# Mutating an antibody Fv against a BON domain-containing protein

Target, a BON domain-containing protein (possibly a single domain of it) from a Planctomycetales bacterium: MTTHTDDAQSANLVRQTIDGSQLQAWSRAIDVKCEQGTATLRGTLPSYYYKQLLQTLIRDLPGIKRVDNFVEVRTK

Starting Fv: VH: QVQLVQSGGEVKKPGASVKVSCKASGYTFTDDQNSWVRQAPGQGLEWMGWILPEYDETNYEQKFQGRVTMTTDTSTGTAYMELRSLTSDDTAVYYCARRNLSTSPPNFKGGLNVWGQGTTVTVSS VL: DIQLTQSPDSLAVSLGERATINCKSSQSLTLINTKKKFLAWYQQKPGQPPKLLIYWGSKRFSGVPDRFSGSGSGTDFTLTISSLQAEDVAVYYCQQFMGPPWTFGGGTKVDIK

The predicted pose of the binder on its target:
């Protein structure tokens, strides 16, 4: 059973990964929640391409088994 | 499996426009990004832009901005690239290419894995 | 924009020998915490469209013979053909996917010596 400390470590890892990526400029518009290997992503991005990239980057991170990507795309 | 079939070659005069089609054949129309890449005679590959068909989202290379329009018809699985105000520098083979995404979970390939056969556009007086 | 410089421009290699093609990027194509390297390799034979060989820097695409391998990180990447075959005579291109525009390298022509 994953503890709250493990969930916090996963969320931090996801956050670091976003901050070091092509998504850096929109990092503050993305909310991350991790629970027992599931990363739930919410917020906004300027394009569907970046939404797909976000999911791809997070999918392979240690401790992440599932990504629920609810980020909205707002092009304007 | 998925094949991309492009429209036939064209000869154009300077100042004209060309519209190249690219139809997915076989089976699965998926929400793949469609890129357009051209290659002038004896030259390397030049990326022009992409479109995400489901969302009509485009990204054009700066040198083509204002001259290119990429569209799709999702009912037929066909992508289009129109290039306006042609000059002899636009003589090239034009390729459509797709980055296949797995549908569940998405598997962003990091490369263009399906290519059309190419469409030769010749711009001459 | 991210520029890719391939070297050499052309290469002649004896059948069965190793061919090595380099691609250098003006910016890093790697990220922290992920193993993904935003570089792909393509093979193009005369009169044909390009064909994907390697994606994510080192992963062989389906159907690509295992004599083709990709390696490298950061700004320096290599395509290796461990034992050159006659059907490998082609031009090889790298392409980056770190950010639009998705630029290509200038190409490397590989011939039989």
């Amino acid at each position: 059973m994953t503890t709250h400390t493990d969930d916090a470590q996963s969320a931090n890892l996801v956050r670091q990964t976003i901050d070091g990526s092509q998504l850096q400029a929109w990092s503050r518009a993305i909310d991350v929640k991790c629970e027992q290997g599931t990363a739930t992503l919410r917020g906004t991005l300027p394009s569907y391409y970046y939404k797909q990239l976000l999911q791809t980057l997070i999918r392979d991170l240690p401790g992440i088994k599932r990504v629920d990507n609810f980020v909205e795309v707002r092009t304007k | 499996q998925v094949q991309l079939v492009q429209s036939g070659g064209e000869v154009k005069k300077p100042g004209a426009s060309v519209k190249v089609s690219c139809k997915a054949s076989g089976y699965t129309f998926t929400d793949d990004q469609n890129s357009w890449v051209r290659q002038a005679p004896g030259q390397g590959l030049e990326w022009m832009g992409w479109i995400l068909p489901e969302y009509d989202e485009t990204n054009y290379e700066q040198k083509f901005q204002g001259r290119v329009t990429m569209t799709t018809d999702t009912s037929t699985g066909t992508a289009y690239m129109e290039l306006r105000s042609l000059t002899s520098d636009d003589t090239a083979v034009y390729y459509c290419a797709r980055r296949n995404l797995s549908t569940s979970p998405p598997n962003f390939k990091g490369g263009l894995n399906v290519w059309g056969q190419g469409t030769t556009v010749t711009v001459s007086s | 924009d991210i520029q890719l410089t391939q070297s050499p421009d052309s290469l002649a290699v004896s059948l069965g020998e190793r061919a090595t093609i380099n691609c250098k990027s003006s910016q890093s194509l790697t990220l922290i915490n992920t193993k993904k390297k935003f570089l792909a390799w393509y093979q193009q034979k005369p009169g044909q469209p390009p064909k994907l060989l390697i994606y994510w820097g080192s992963k062989r695409f389906s159907g690509v013979p295992d004599r083709f391998s990709g390696s490298g990180s950061g700004t320096d990447f290599t395509l290796t053909i461990s034992s050159l075959q006659a059907e490998d005579v082609a031009v090889y291109y790298c392409q980056q996917f770190m950010g639009p525009p998705w630029t290509f390298g200038g190409g490397t022509k590989v011939d039989i010596k």

All structures and binding outcomes here are computational predictions, and none comes from an assay. Numbering runs sequentially along each chain. Binder residues are marked VH or VL, and unmarked residues are the target's.

The site is mostly helical. The heavy chain gathers around Tyr48 and Tyr49, with VH Phe108 reaching across to Gln52, Leu53 and Thr56. CDR-L1 covers Leu53, Leu57 and the stretch from Leu13 to Ser21, while CDR-L3 meets Gln22 and Tyr49. The starting design is the current lead.

## Trial 1: VH Pro105Glu and VH Pro106Ser

These CDR-H3 prolines only graze Arg59 and Gln55, respectively. Replacing both is predicted to weaken binding. VH Glu105 forms no salt bridge with Arg59, and VH Ser106 just brushes Thr56 and Arg59. The loop may lose rigidity and get little in return.

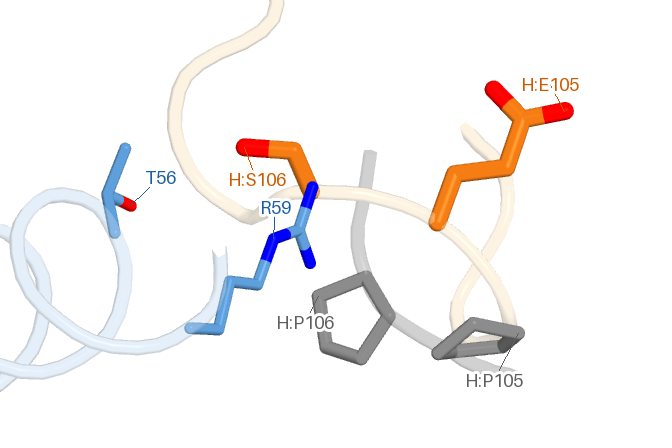
VH Pro105Glu and Pro106Ser near Thr56 and Arg59, with the old binder superposed on the new pose (old side chains gray, new orange, target blue). The close-ups each come from a single predicted structure, whose polar contacts are dashed; the text follows the consensus of the predictions, so the two can differ.

## Trial 2: VL Asn33Val and VL Trp102Tyr

VL Asn33 rests on Leu13 and hydrogen-bonds to Thr17, while VL Trp102 lies against Tyr49. The pair is predicted to be strongly deleterious. Valine trades the hydrogen bond for packing on Leu13, Gln16 and Thr17, and the new tyrosine both touches and hydrogen-bonds to Tyr49. These contacts do not explain so large a loss.

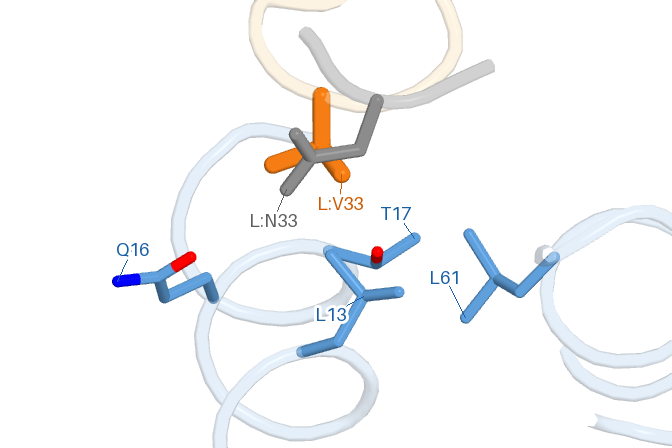
VL Asn33Val with Leu13, Gln16, Thr17 and Leu61.

## Trial 3: VL Ile32Pro and VL Phe38Glu

VL Ile32 skims Gln16 and Thr17, and VL Phe38 covers Leu53 and Leu57. The mutations are expected to hurt badly. Proline settles against Thr17 and Gly20, but glutamate finds no stable partner. VL Pro100 gains Tyr49, while light-chain packing on Ser21, Gln22 and Thr56 disappears. A charge probably suits the two leucines poorly, though proline could also distort CDR-L1.

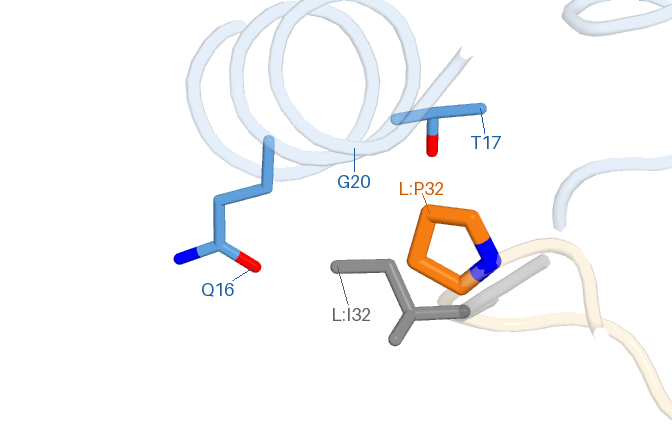
VL Ile32Pro with Gln16, Thr17 and Gly20.

## Trial 4: VH Pro105Ser and VL Trp102Tyr

VH Pro105 is at the fringe, near Arg59, and VL Trp102 contacts Tyr49. Binding is predicted to weaken sharply, and no reliable pose emerges. VL Trp102Tyr has now appeared in two large losses, which makes it suspect, but it has had a companion each time.

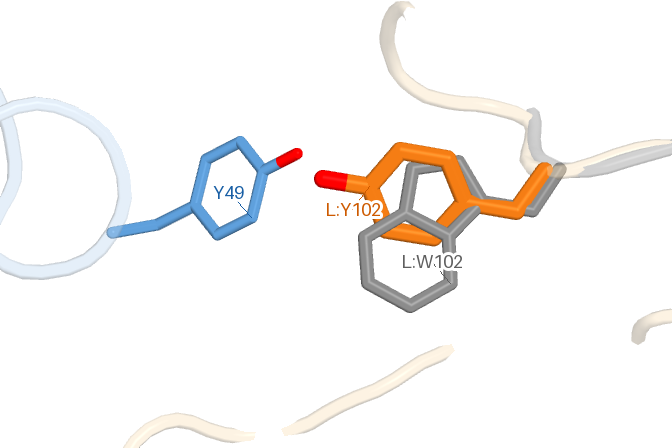
VL Trp102Tyr beside Tyr49, superposed on the earlier design's pose.

## Trial 5: VL Met98Gln and VL Pro100Ile

In CDR-L3, VL Met98 packs against Gln22 and makes a backbone hydrogen bond with it, whereas VL Pro100 has no consistent contact. The change is predicted to be neutral. Glutamine keeps the bond but loses the packing, isoleucine reaches Tyr49, and VL Trp102 gains a hydrogen bond to Tyr49. Gains and losses may cancel.

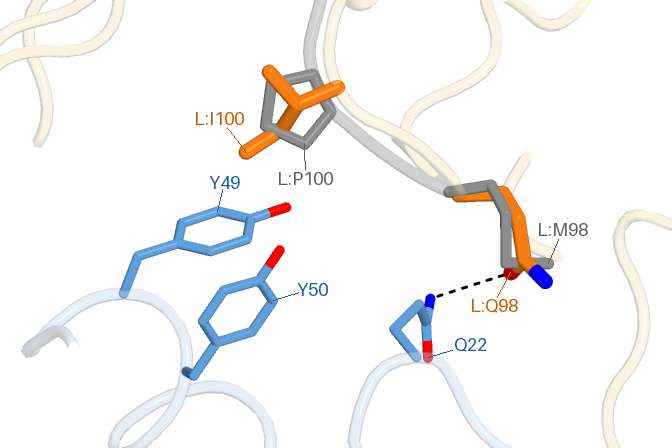
VL Met98Gln and Pro100Ile with Gln22, Tyr49 and Tyr50.

## Trial 6: VL Thr34Leu and VL Trp102Met

VL Thr34 makes glancing contact with Leu57, and VL Trp102 sits on Tyr49. These mutations are expected neither to help nor to hurt. Leucine packs against Leu57 and methionine maintains the Tyr49 contact, suggesting that a flexible nonpolar side chain can stand in for the indole.

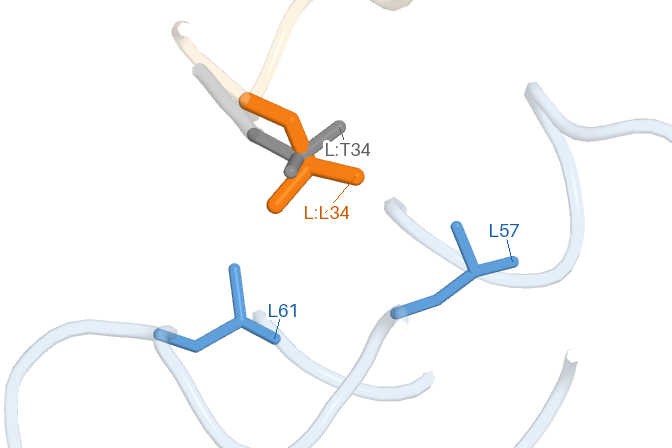
VL Thr34Leu with Leu57 and Leu61.

## Trial 7: VH Pro106Tyr and VL Phe38Tyr

VH Pro106 lightly touches Gln55, and VL Phe38 lies over Leu53 and Leu57. Tyrosine at both positions is predicted to be highly deleterious, leaving the binding mode uncertain. A hydroxyl may be unwelcome against the leucines, or CDR-H3 may not accommodate a large ring in place of proline.

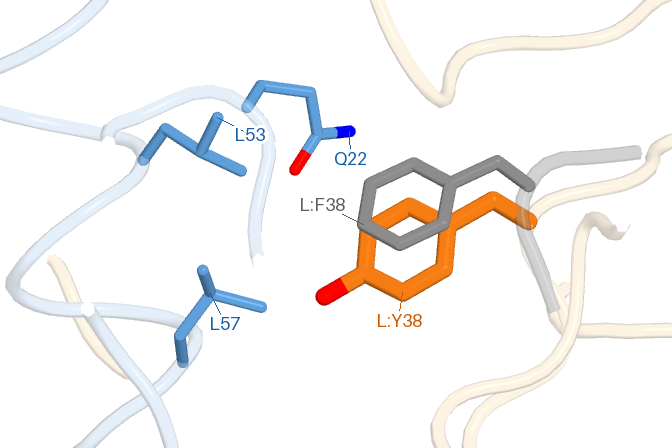
VL Phe38Tyr with Gln22, Leu53 and Leu57, superposed on the earlier design's pose.

## Trial 8: VL Phe38Lys and VL Phe97Ile

VL Phe38 contacts the two leucines, while VL Phe97 only brushes Gln22 and Tyr49. Exchanging both rings is predicted to weaken binding greatly. The complex cannot be modelled with confidence, but lysine plausibly brings a charge onto a surface that cannot compensate for it.

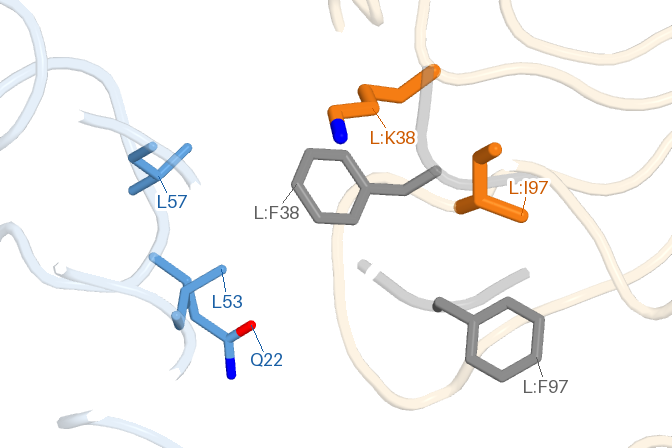
VL Phe38Lys and Phe97Ile with Gln22, Leu53 and Leu57.

## Trial 9: VL Asn33Arg and VL Phe38Lys

VL Asn33 engages Leu13 and Thr17, and VL Phe38 engages Leu53 and Leu57. The two basic replacements are expected to hurt severely, again without a dependable pose. Every variant lacking VL Phe38 has fared much worse, whether the substitute is acidic, basic or hydroxylated. The plain ring probably matters, although it is never mutated alone.

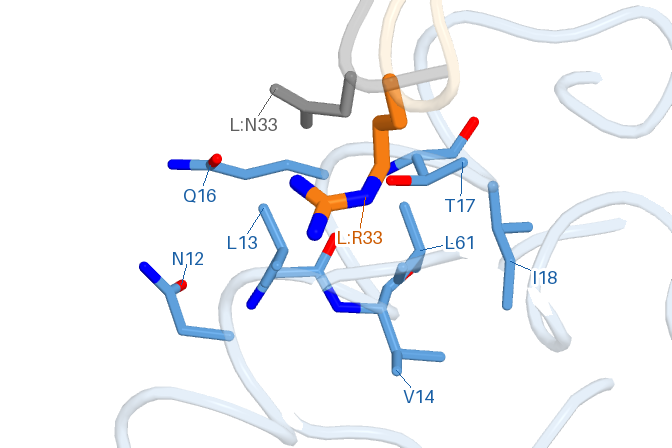
VL Asn33Arg near Leu13, Gln16 and Thr17, superposed on the earlier design's pose.

## Trial 10: VH Leu101Phe and VL Met98Tyr

VH Leu101 grazes Gln52, and VL Met98 holds Gln22 through packing and a backbone hydrogen bond. This pair is predicted to strengthen binding and becomes the current lead. Tyrosine preserves both Gln22 interactions, VH Phe101 has no consistent target contact, and VL Phe38 slips off Leu57. The contacts leave the gain unexplained, though the rings might help to brace their loops.

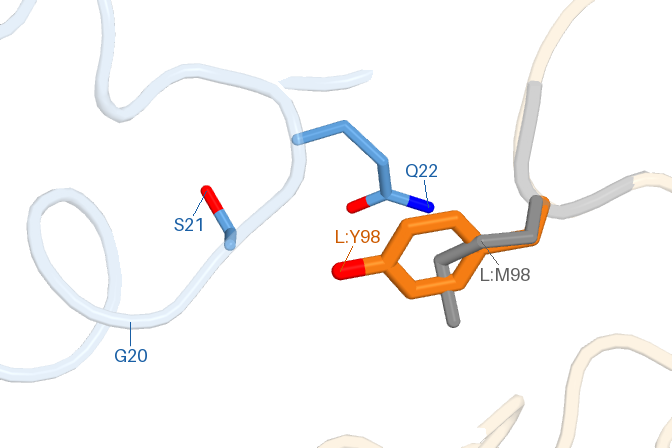
VL Met98Tyr with Gly20, Ser21 and Gln22.

## Trial 11: VH Gln33Val and VL Leu31Asn

VH Gln33 just reaches Tyr49, while VL Leu31 rests on Ser21 and Leu57. Relative to the current lead, the mutations are predicted to be deleterious. Valine makes no lasting contact, and asparagine only skims Thr17, Gly20, Ser21 and Leu57. VH Leu52 also loses Tyr49. New packing by VL Asn33 on Thr17 and VL Thr34 on Leu61 apparently cannot offset the lost nonpolar contacts.

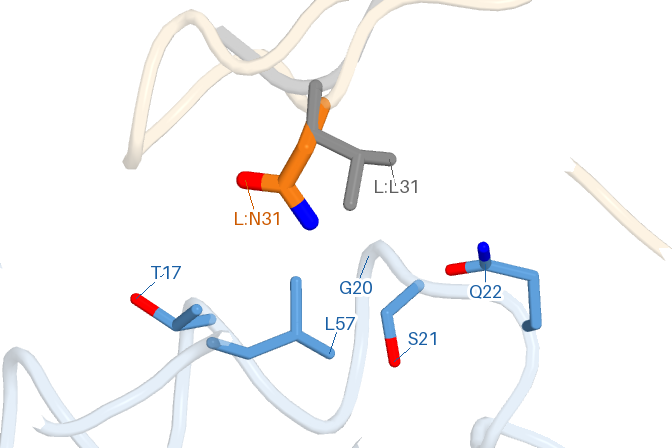
VL Leu31Asn with Thr17, Gly20, Ser21, Gln22 and Leu57.

## Trial 12: VL Tyr98Met and VL Trp102Phe

In the current lead, VL Tyr98 holds Gln22 and VL Trp102 touches Tyr49 only lightly. The predicted effect is neutral, so neither mutation is kept. Methionine retains both Gln22 interactions and phenylalanine packs on Tyr49. VH Arg99 gains a hydrogen bond to Tyr49, and VH Phe108 gains contact with Gln52. Either VL Tyr98 contributes little, or the other changes make up for its loss.

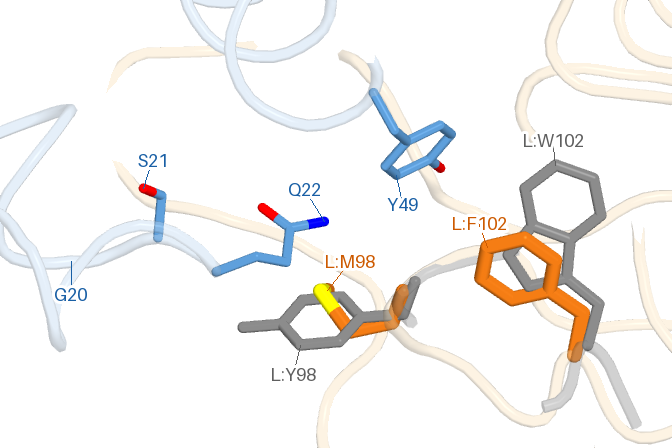
VL Tyr98Met and Trp102Phe with Gly20, Ser21, Gln22 and Tyr49.

## Trial 13: VH Leu52Ile and VL Asn33Val

VH Leu52 spans Tyr48 and Tyr49. VL Asn33 touches Leu13 but, in the current lead, lacks its hydrogen bond to Thr17. The pair is predicted to be beneficial, and this variant takes over as the current lead. Isoleucine keeps only Tyr49, while valine packs against Gln16 and Thr17. A small branched side chain may fit that helix face better, though the credit cannot be divided. Valine's presence here casts further suspicion on VL Trp102Tyr in trial 2, albeit in a different background.

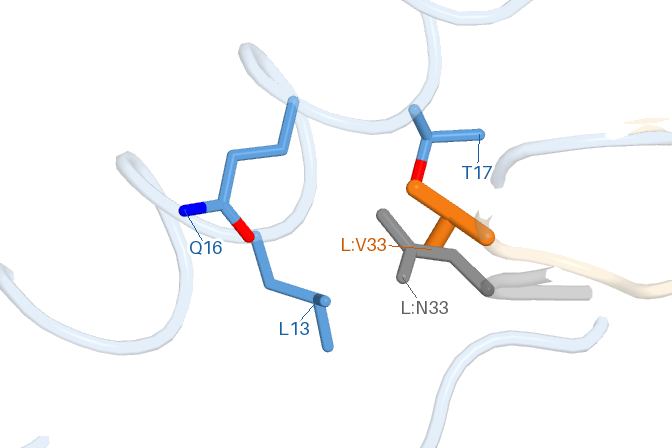
VL Asn33Val with Leu13, Gln16 and Thr17.

## Trial 14: VH Glu57Gln and VL Pro100Tyr

VH Glu57 lies against Ser47 and Tyr48 and hydrogen-bonds to the backbone of Tyr48 and Tyr49. VL Pro100 now contacts Tyr49. The mutations are expected to hurt a great deal. Glutamine bonds to the backbone of Pro46 and Tyr48 instead, packing on Ser47 and Thr75. VL Tyr100 stays on Tyr49, but VH Trp50 loses it. A carboxylate can accept bonds from two backbone NH groups near the start of a helix, a role an amide probably fills less well.

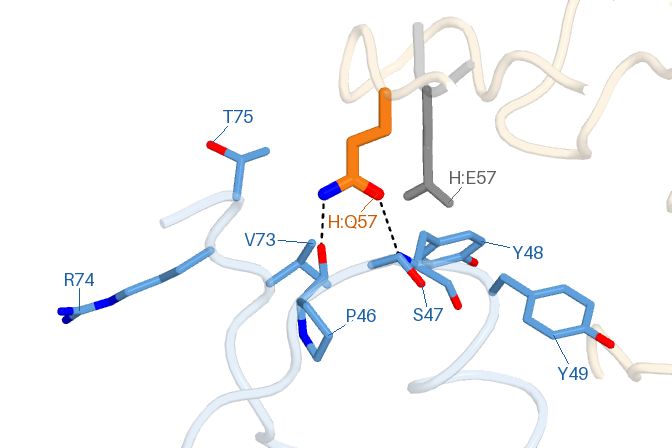
VH Glu57Gln with Pro46, Ser47, Tyr48, Tyr49 and Thr75.

## Trial 15: VH Glu57Tyr and VH Phe101His

VH Glu57 binds the backbone of Tyr48 and Tyr49, and VH Phe101 packs against Gln52 in the current lead. Predicted binding weakens drastically, and the pose is unreliable. Tyrosine cannot reproduce the carboxylate's paired bonds, which fits the previous trial, though histidine may share the blame.

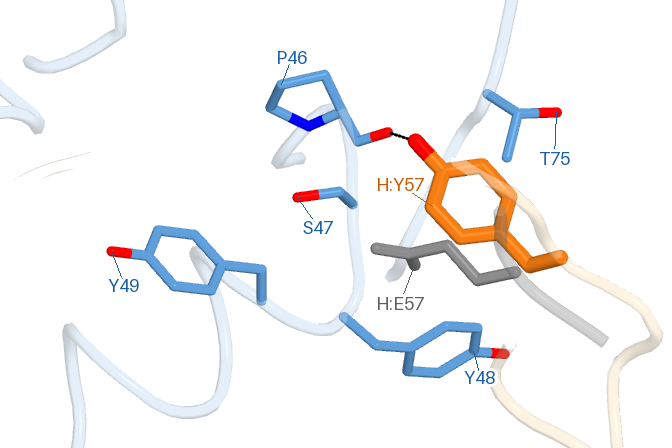
VH Glu57Tyr with Pro46, Ser47, Tyr48, Tyr49 and Thr75.

## The final design

The best design comes from trial 13 and carries VH Leu52Ile, VH Leu101Phe, VL Asn33Val and VL Met98Tyr. It is predicted to bind more strongly than the start, with a confidently modelled interface.

Final Fv: VH: QVQLVQSGGEVKKPGASVKVSCKASGYTFTDDQNSWVRQAPGQGLEWMGWIIPEYDETNYEQKFQGRVTMTTDTSTGTAYMELRSLTSDDTAVYYCARRNFSTSPPNFKGGLNVWGQGTTVTVSS VL: DIQLTQSPDSLAVSLGERATINCKSSQSLTLIVTKKKFLAWYQQKPGQPPKLLIYWGSKRFSGVPDRFSGSGSGTDFTLTISSLQAEDVAVYYCQQFYGPPWTFGGGTKVDIK

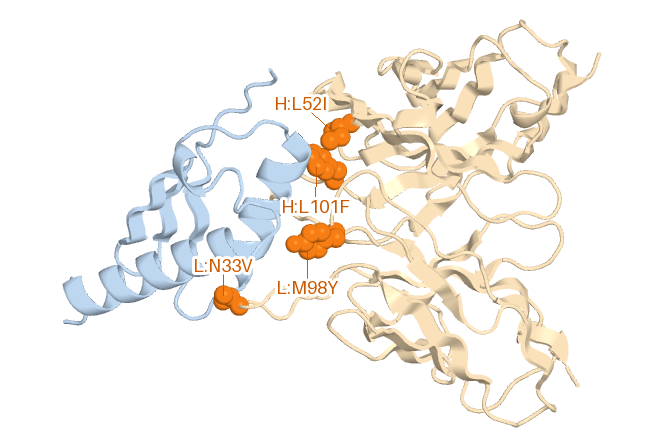
The final complex, with the target pale blue, the binder pale orange and side chains that differ from the start as orange spheres.

## What this target wants

The predictions favor a largely nonpolar interface with a few well-placed polar anchors. Tyr49 is the hub, surrounded by VH Trp50, Ile52 and Phe108 and VL Pro100 and Trp102, with VH Tyr55 covering neighboring Tyr48. VH Phe108 also spans Gln52, Leu53 and Thr56. The models prefer phenylalanine at VL 38 over Leu53, leucine at VL 31 against Leu57, and a carboxylate at VH 57 for the backbone of Tyr48 and Tyr49. VL Lys36 pairs with Asp60 and VH Asn107 bonds to Arg59, though neither is tested.

Valine suits VL 33. At VL 98, the backbone bond to Gln22 survives with methionine, glutamine or tyrosine, and VL 102 appears to tolerate methionine or phenylalanine.

The predictions argue against charge or a hydroxyl at VL 38, a polar residue at VL 31, tyrosine at VL 102, and replacing VH Glu57 or the CDR-H3 prolines. Because every trial pairs two mutations, each single-position preference remains an inference.